The starting design was an 88-residue helical minibinder that lay with its first, third and fourth helices against an archaeal NFYB/HAP3 family transcription factor subunit.

The target sequence, possibly one domain of the protein, was: MAQERFLSLNAMEKIMKQVGALRVAENAKEALAEVLEERAKEISLEAKKYAEHAGRRTVTADDIKLAVKQ

The binder began as: SLLIRIELLAVKEAIKDDIPGDKEIERLAEEALRYFEEGNLEESAKTLDKLSDALSRKNEEVNSPRVSFIMALTAAAARDVQQAIENS

The binder's first helix laid I6 against the target's I15, L32 and L36, while its third helix reached the target's T60, A61 and K65. Its fourth helix set F69 among the target's F6, L7, E37 and A40. All structures and verdicts on binding here came from predictions of the interface, and none was tested by experiment. Each candidate was compared with the parent sequence, the best design up to that point, and numbered positions always belong to the binder.

The first candidate combined D to E at position 17 with S to D at position 56. In the first helix, D17 had only grazed the target's S8; in the third, S56 had rested on the target's T60 and A61 and hydrogen-bonded to the A61 backbone. The pair was predicted to be advantageous and entered the parent sequence. E17 hydrogen-bonded to S8, while D56 kept only the packing against A61. Glutamate's longer reach may have helped, though the two edits were not separated here.

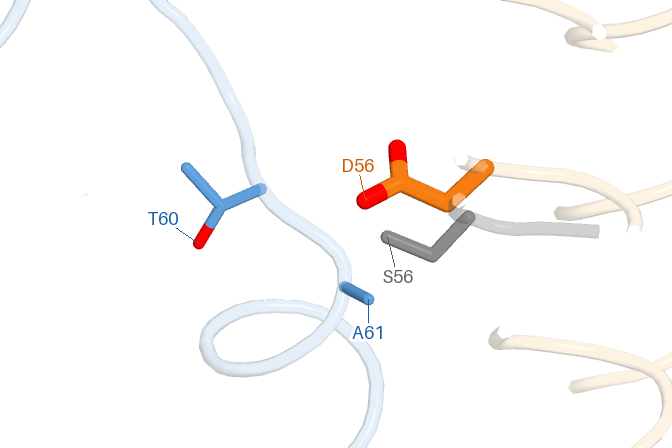
S to D at position 56, with the old side chain in gray, the new one in orange and the target's T60 and A61 in blue. These views use one predicted model apiece and draw its polar contacts as dashes; the text counts only contacts that most of the models share.

Next came E to R at position 13 with A to L at position 76. E13 had lain against the target's A11, K14 and I15, and A76, in the fourth helix, against its R39. This candidate came out behind in the prediction. R13 kept the same neighbors but put a positive charge beside K14, and L76 additionally reached the target's I43. Repulsion, crowding or both could have been responsible.

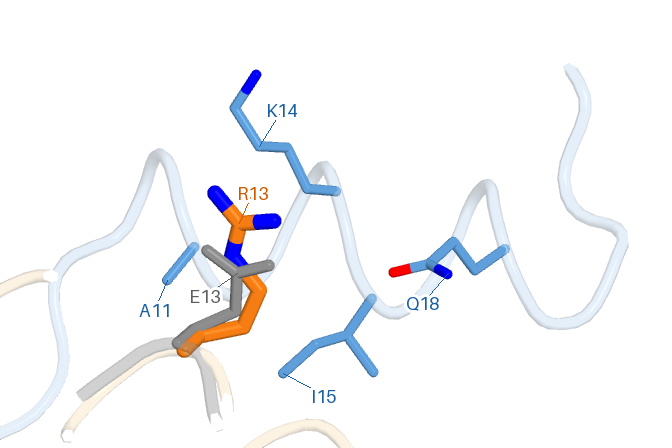
E to R at position 13, beside the target's A11, K14, I15 and Q18.

E to I at position 7 replaced a first-helix glutamate that formed a salt bridge with the target's R39. Predicted binding was essentially unchanged, and the parent sequence stayed. The isoleucine only brushed the target's L36 and R39, which suggested that this bridge was dispensable.

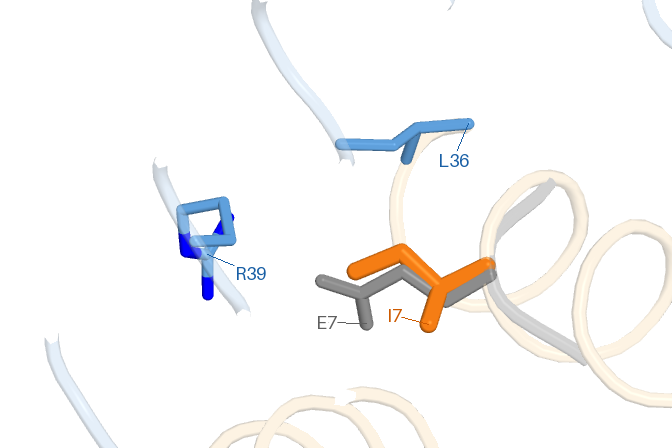
E to I at position 7, with the target's L36 and R39.

Another candidate joined E to D at position 13 with D to K at position 56. E13 had touched the target's A11, K14 and I15, and D56 its A61. Predicted binding was sharply reduced. The binder could not be placed reliably on the target, so there were no contacts to show whether the shorter acid or the reversed charge mattered more.

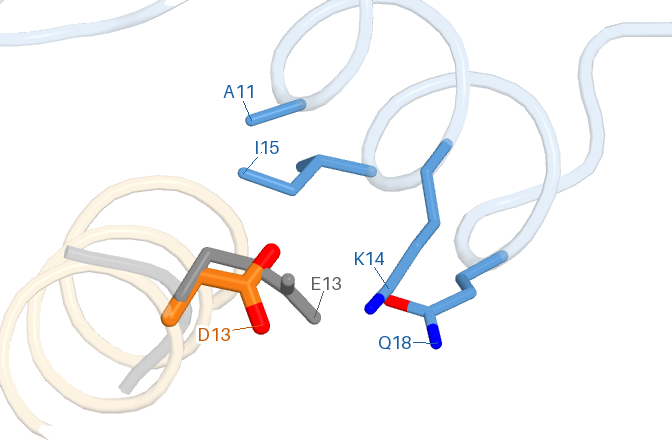
E to D at position 13, near the target's A11, K14, I15 and Q18.

A to F at position 14 was paired with A to M at position 75. The former alanine, in the first helix, had skimmed the target's L7; the latter, in the fourth, had sat against its I43. The pair was predicted to be severely damaging. F14 met the target's L7, A11, M12 and L36, and M75 its I64, K65 and V68, but the binder's L3, I6 and E13 lost some packing. The added bulk may have disturbed the seating of the helices.

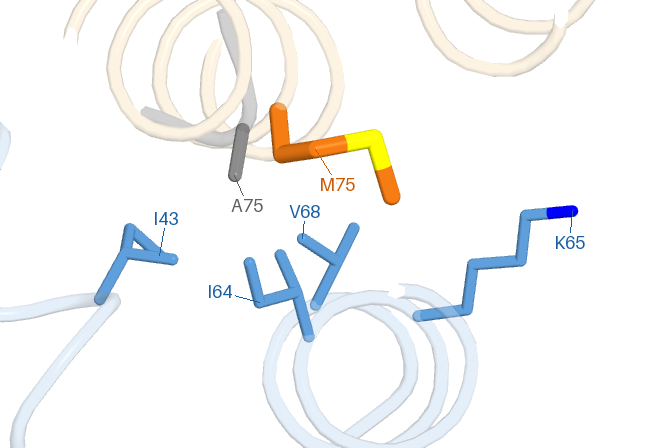
A to M at position 75, with the target's I43, I64, K65 and V68.

A to F at position 72 changed a fourth-helix alanine that rested on the target's A40. The edit was predicted to strengthen binding and was carried forward. The ring kept A40 and extended to the target's S44, V59 and I64, probably filling a largely hydrophobic space that a methyl group had left open.

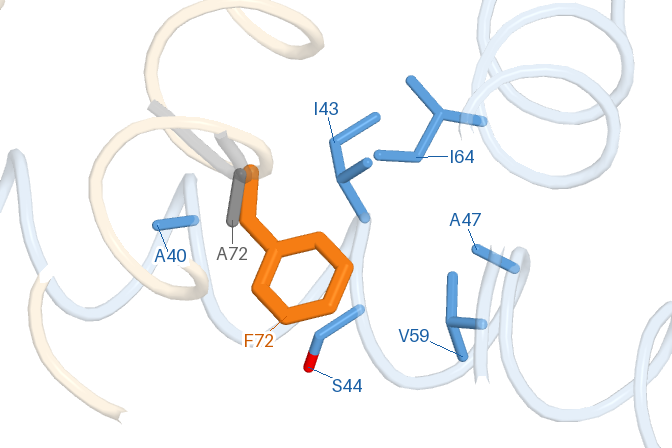
A to F at position 72, among the target's A40, I43, S44, A47, V59 and I64.

In this new parent sequence, the binder's E13 touched the target's A11 and I15 and formed a salt bridge with its K14. E to H at position 13 was predicted to be tolerated, without a gain, and was not kept. Histidine lay against A11, K14 and I15 and hydrogen-bonded to the target's Q18, perhaps making up for the lost bridge.

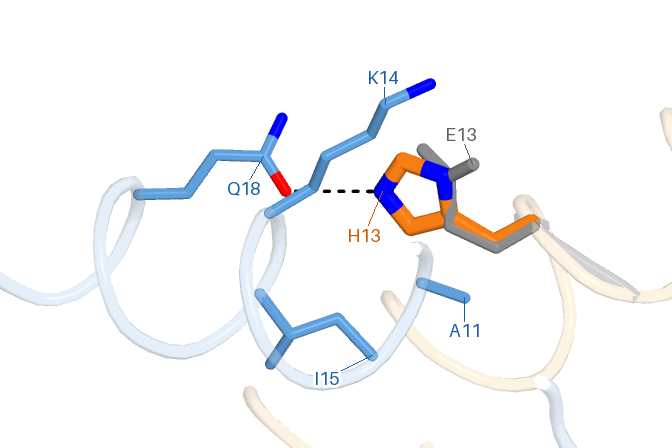
E to H at position 13, alongside the target's A11, K14, I15 and Q18.

D to S at position 56 restored the starting residue where aspartate now touched the target's T60 and A61 and hydrogen-bonded to the A61 backbone. The candidate came out level in the prediction, so D56 stayed. Serine made only glancing contact with A61. That hinted that position 17 had mattered more in the first pair, although the background had since changed.

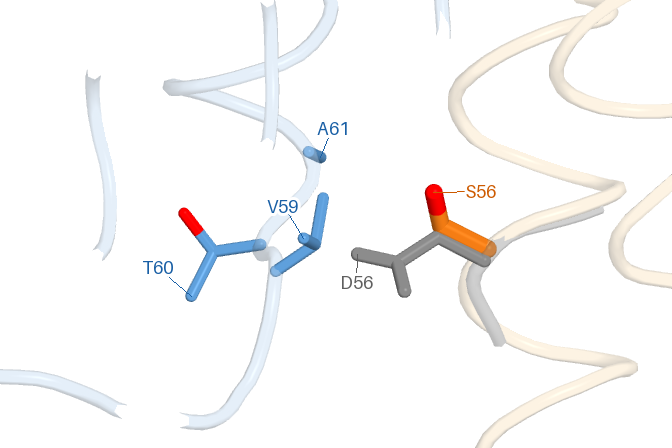
D to S at position 56, by the target's V59, T60 and A61.

E to A at position 7 cut the salt bridge partner of the target's R39 down to a methyl group. By the model, this candidate was about as likely to bind as the parent sequence, which was retained. Alanine scarcely reached the target's L36. As with isoleucine, the bridge seemed to contribute little, possibly because an exposed charge pair competes with water.

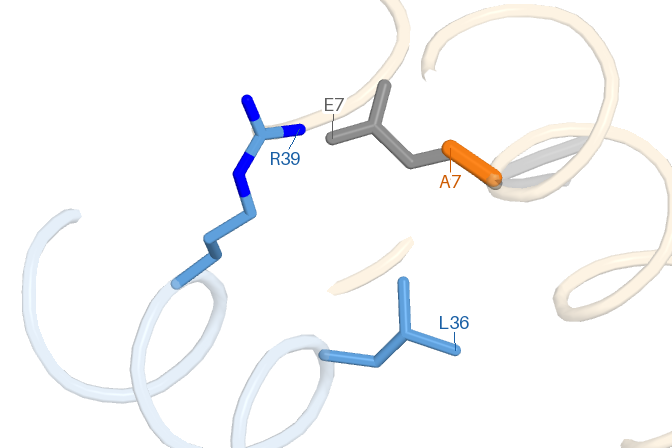
E to A at position 7, near the target's L36 and R39.

A to G at position 75 removed a methyl group that leaned on the target's I43. Predicted binding was improved, and G75 joined the parent sequence. Glycine itself hardly touched the target's I43, I64 and V68, but the binder's F72 now reached I43, and its L73 met the target's A40. Glycine usually costs a helix some stability; here it may have let the fourth helix settle closer, which would also fit the poor showing of the pair containing M75.

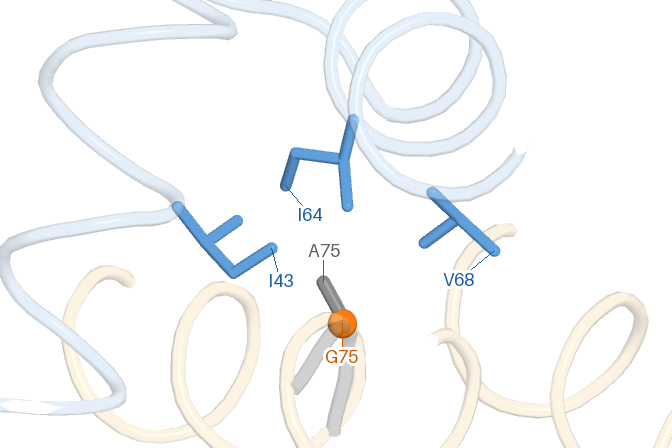
A to G at position 75, facing the target's I43, I64 and V68.

D to Y at position 53 replaced a third-helix aspartate that formed a salt bridge with the target's K65 but also sat near its negatively charged D62. Predicted binding held steady, and the edit was left behind. Tyrosine lay against the target's A61 and D62 and hydrogen-bonded to the latter, while the binder's D49 took up a bridge to K65. One polar arrangement apparently substituted for another.

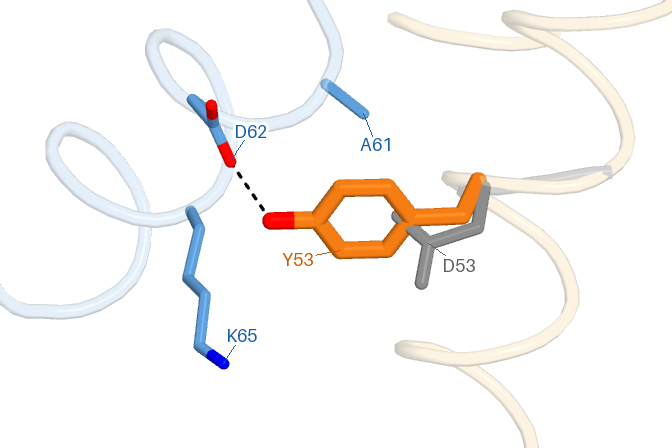
D to Y at position 53, with the target's A61, D62 and K65.

D to Y at position 80 exchanged a fourth-helix acid that paired with the target's R39. The edit was predicted to be tolerated, and the parent sequence stood. Tyrosine rested against R39 and hydrogen-bonded to it, plausibly compensating for the lost charge attraction.

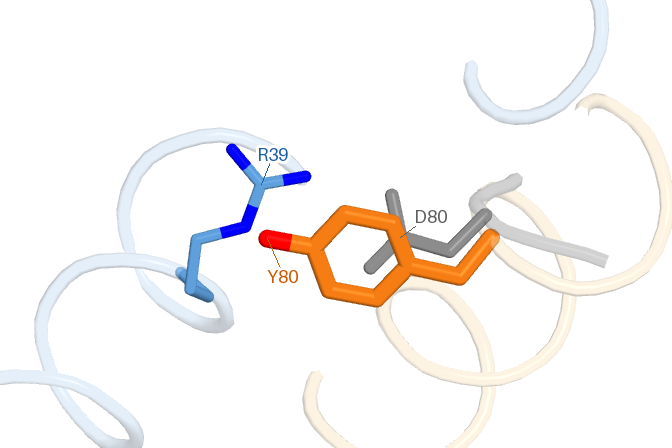
D to Y at position 80, next to the target's R39.

F to R at position 69 swapped out the ring that sat among the target's F6, L7, E37 and A40. It was predicted to weaken binding. Of those partners, arginine kept only F6. A flexible, charged side chain was probably a poor substitute for a flat hydrophobic ring here, even with the acidic E37 nearby.

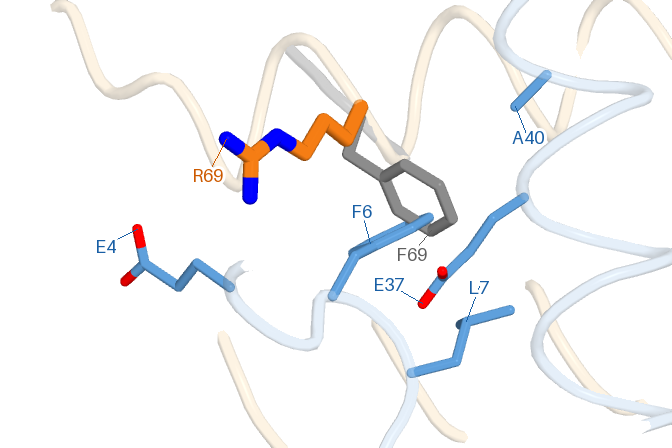
F to R at position 69, among the target's E4, F6, L7, E37 and A40.

R to H at position 5 altered a first-helix residue that lightly touched the target's Q18 and V19. Predicted binding was about the same, and arginine stayed. Histidine settled against V19, but this seemingly peripheral contact added little.

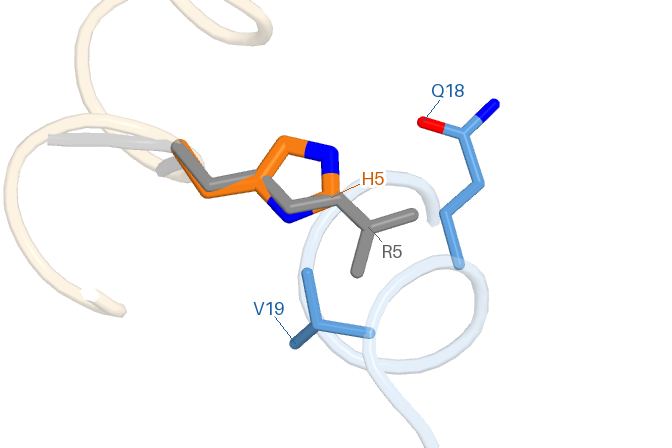
R to H at position 5, beside the target's Q18 and V19.

M to F at position 71 changed a fourth-helix methionine in contact with the target's I64. The candidate was less likely to bind, by the model. Yet the ring kept I64 and added the target's V59, T60 and A61, so the contacts did not explain the result. A rigid ring may have fitted less comfortably than flexible methionine.

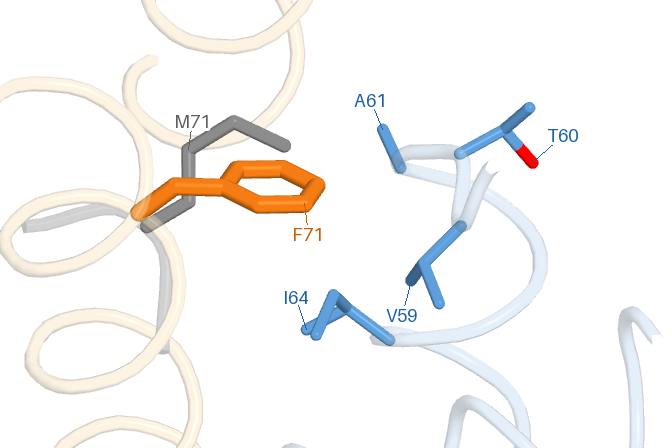
M to F at position 71, with the target's V59, T60, A61 and I64.

I to P at position 6 replaced the side chain nestled against the target's I15, L32 and L36. This was predicted to weaken binding greatly, and no dependable arrangement of the complex emerged. Proline lacks the backbone hydrogen needed for helical hydrogen bonding, so it probably distorted the first helix as well as giving up hydrophobic packing.

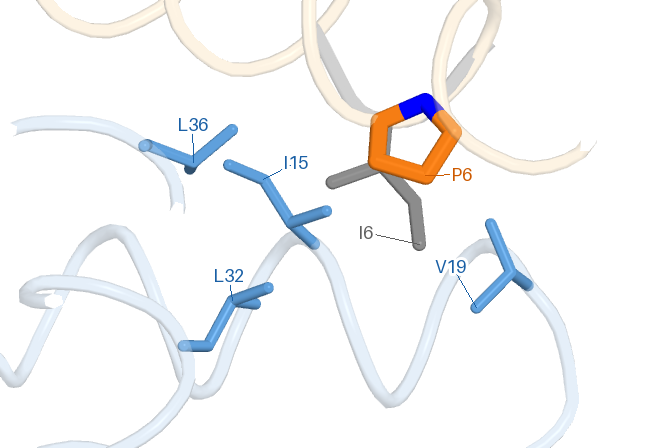
I to P at position 6, laid onto the parent sequence's pose, with the target's I15, V19, L32 and L36.

L to F at position 3 came with Q to M at position 82. L3 had leaned on the target's R39, while Q82, in the fourth helix, had no consistent partner. The pair was predicted to be neutral and was not adopted. F3 spread over the target's V35, L36 and R39, and M82 grazed its V68, but the binder's L73 lost the target's A40. The gains and the loss may have cancelled.

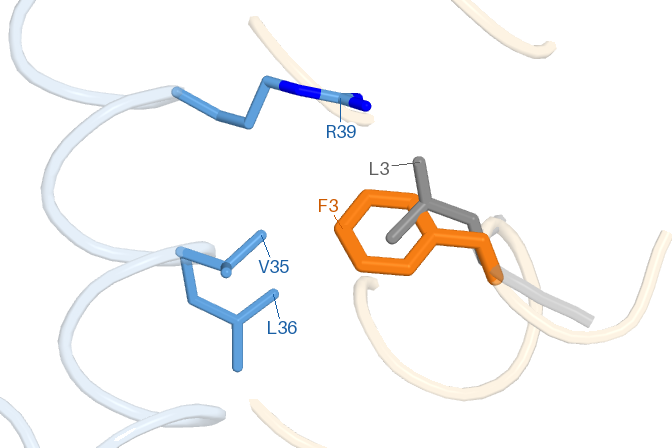
L to F at position 3, against the target's V35, L36 and R39.

P to M at position 65 changed a fourth-helix proline that only just reached the target's F6. Predicted binding was unchanged, and proline remained. Methionine touched F6 just as lightly, so its extra length apparently found nothing useful.

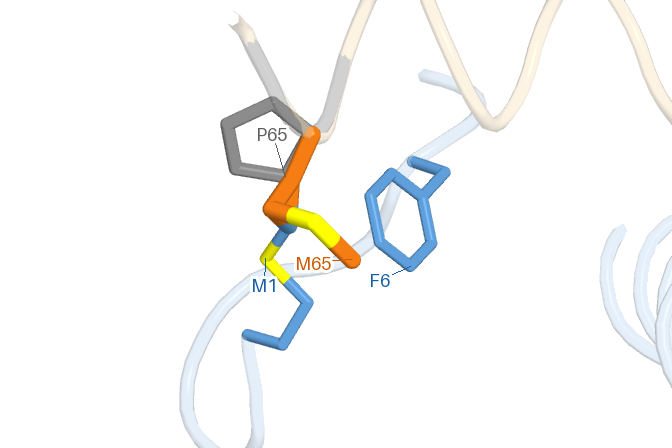
P to M at position 65, near the target's M1 and F6.

E to R at position 7 was combined with F to L at position 69. E7 had paired with the target's R39, and F69 had contacted its F6, L7, E37 and A40. This candidate came out far behind in the prediction, with no trustworthy placement on the target. Arginine may have repelled R39, which the neutral replacements at position 7 could not do, and leucine may have underfilled the ring's site. Neither edit was tried alone.

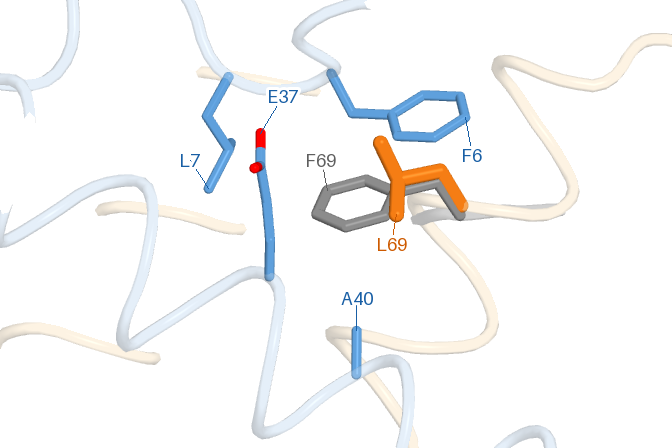
F to L at position 69, laid onto the parent sequence's pose, with the target's F6, L7, E37 and A40.

The best design overall carried D to E at position 17, S to D at position 56, A to F at position 72 and A to G at position 75. It came out far ahead of the starting design in the prediction, with a confidently modelled interface.

Its sequence was: SLLIRIELLAVKEAIKEDIPGDKEIERLAEEALRYFEEGNLEESAKTLDKLSDALDRKNEEVNSPRVSFIMFLTGAAARDVQQAIENS

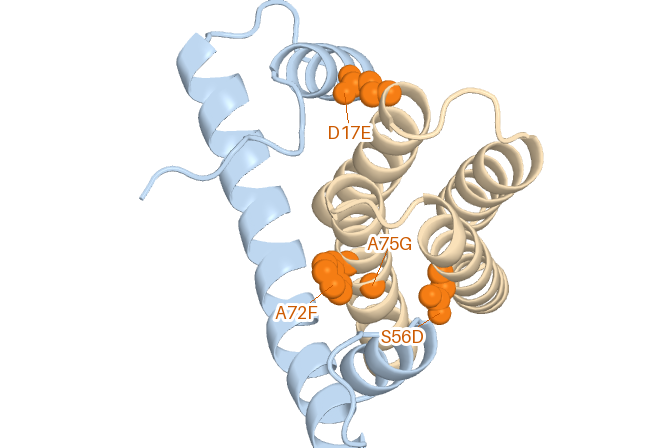
The whole final complex, with the target in pale blue, the binder in pale orange and the side chains that differ from the start as orange spheres.

For this target, the predictions favored a closely fitted, largely hydrophobic fourth helix. That meant phenylalanine at position 69 against the target's F6 and L7, another at position 72 reaching from the target's A40 to its V59 and I64, and glycine at position 75. Methionine was preferred to phenylalanine at position 71. On the first helix, the favored design kept isoleucine at position 6 against the target's I15, L32 and L36, and had a glutamate at position 17 long enough to reach its S8.

The polar positions were more forgiving in the predictions: position 13 accepted glutamate or histidine, and positions 7, 53, 56 and 80 could each trade an acid for a neutral residue. The predictions argued against proline at position 6 and arginine at position 69. With less certainty, because the edits came in pairs, they also disfavored positive charges facing the target's K14 and R39, aspartate at position 13 together with lysine at position 56, and added bulk at positions 14, 75 and 76. What they rewarded was a large hydrophobic side chain where the target seemed to offer room, and a minimal one where the helices needed to lie close.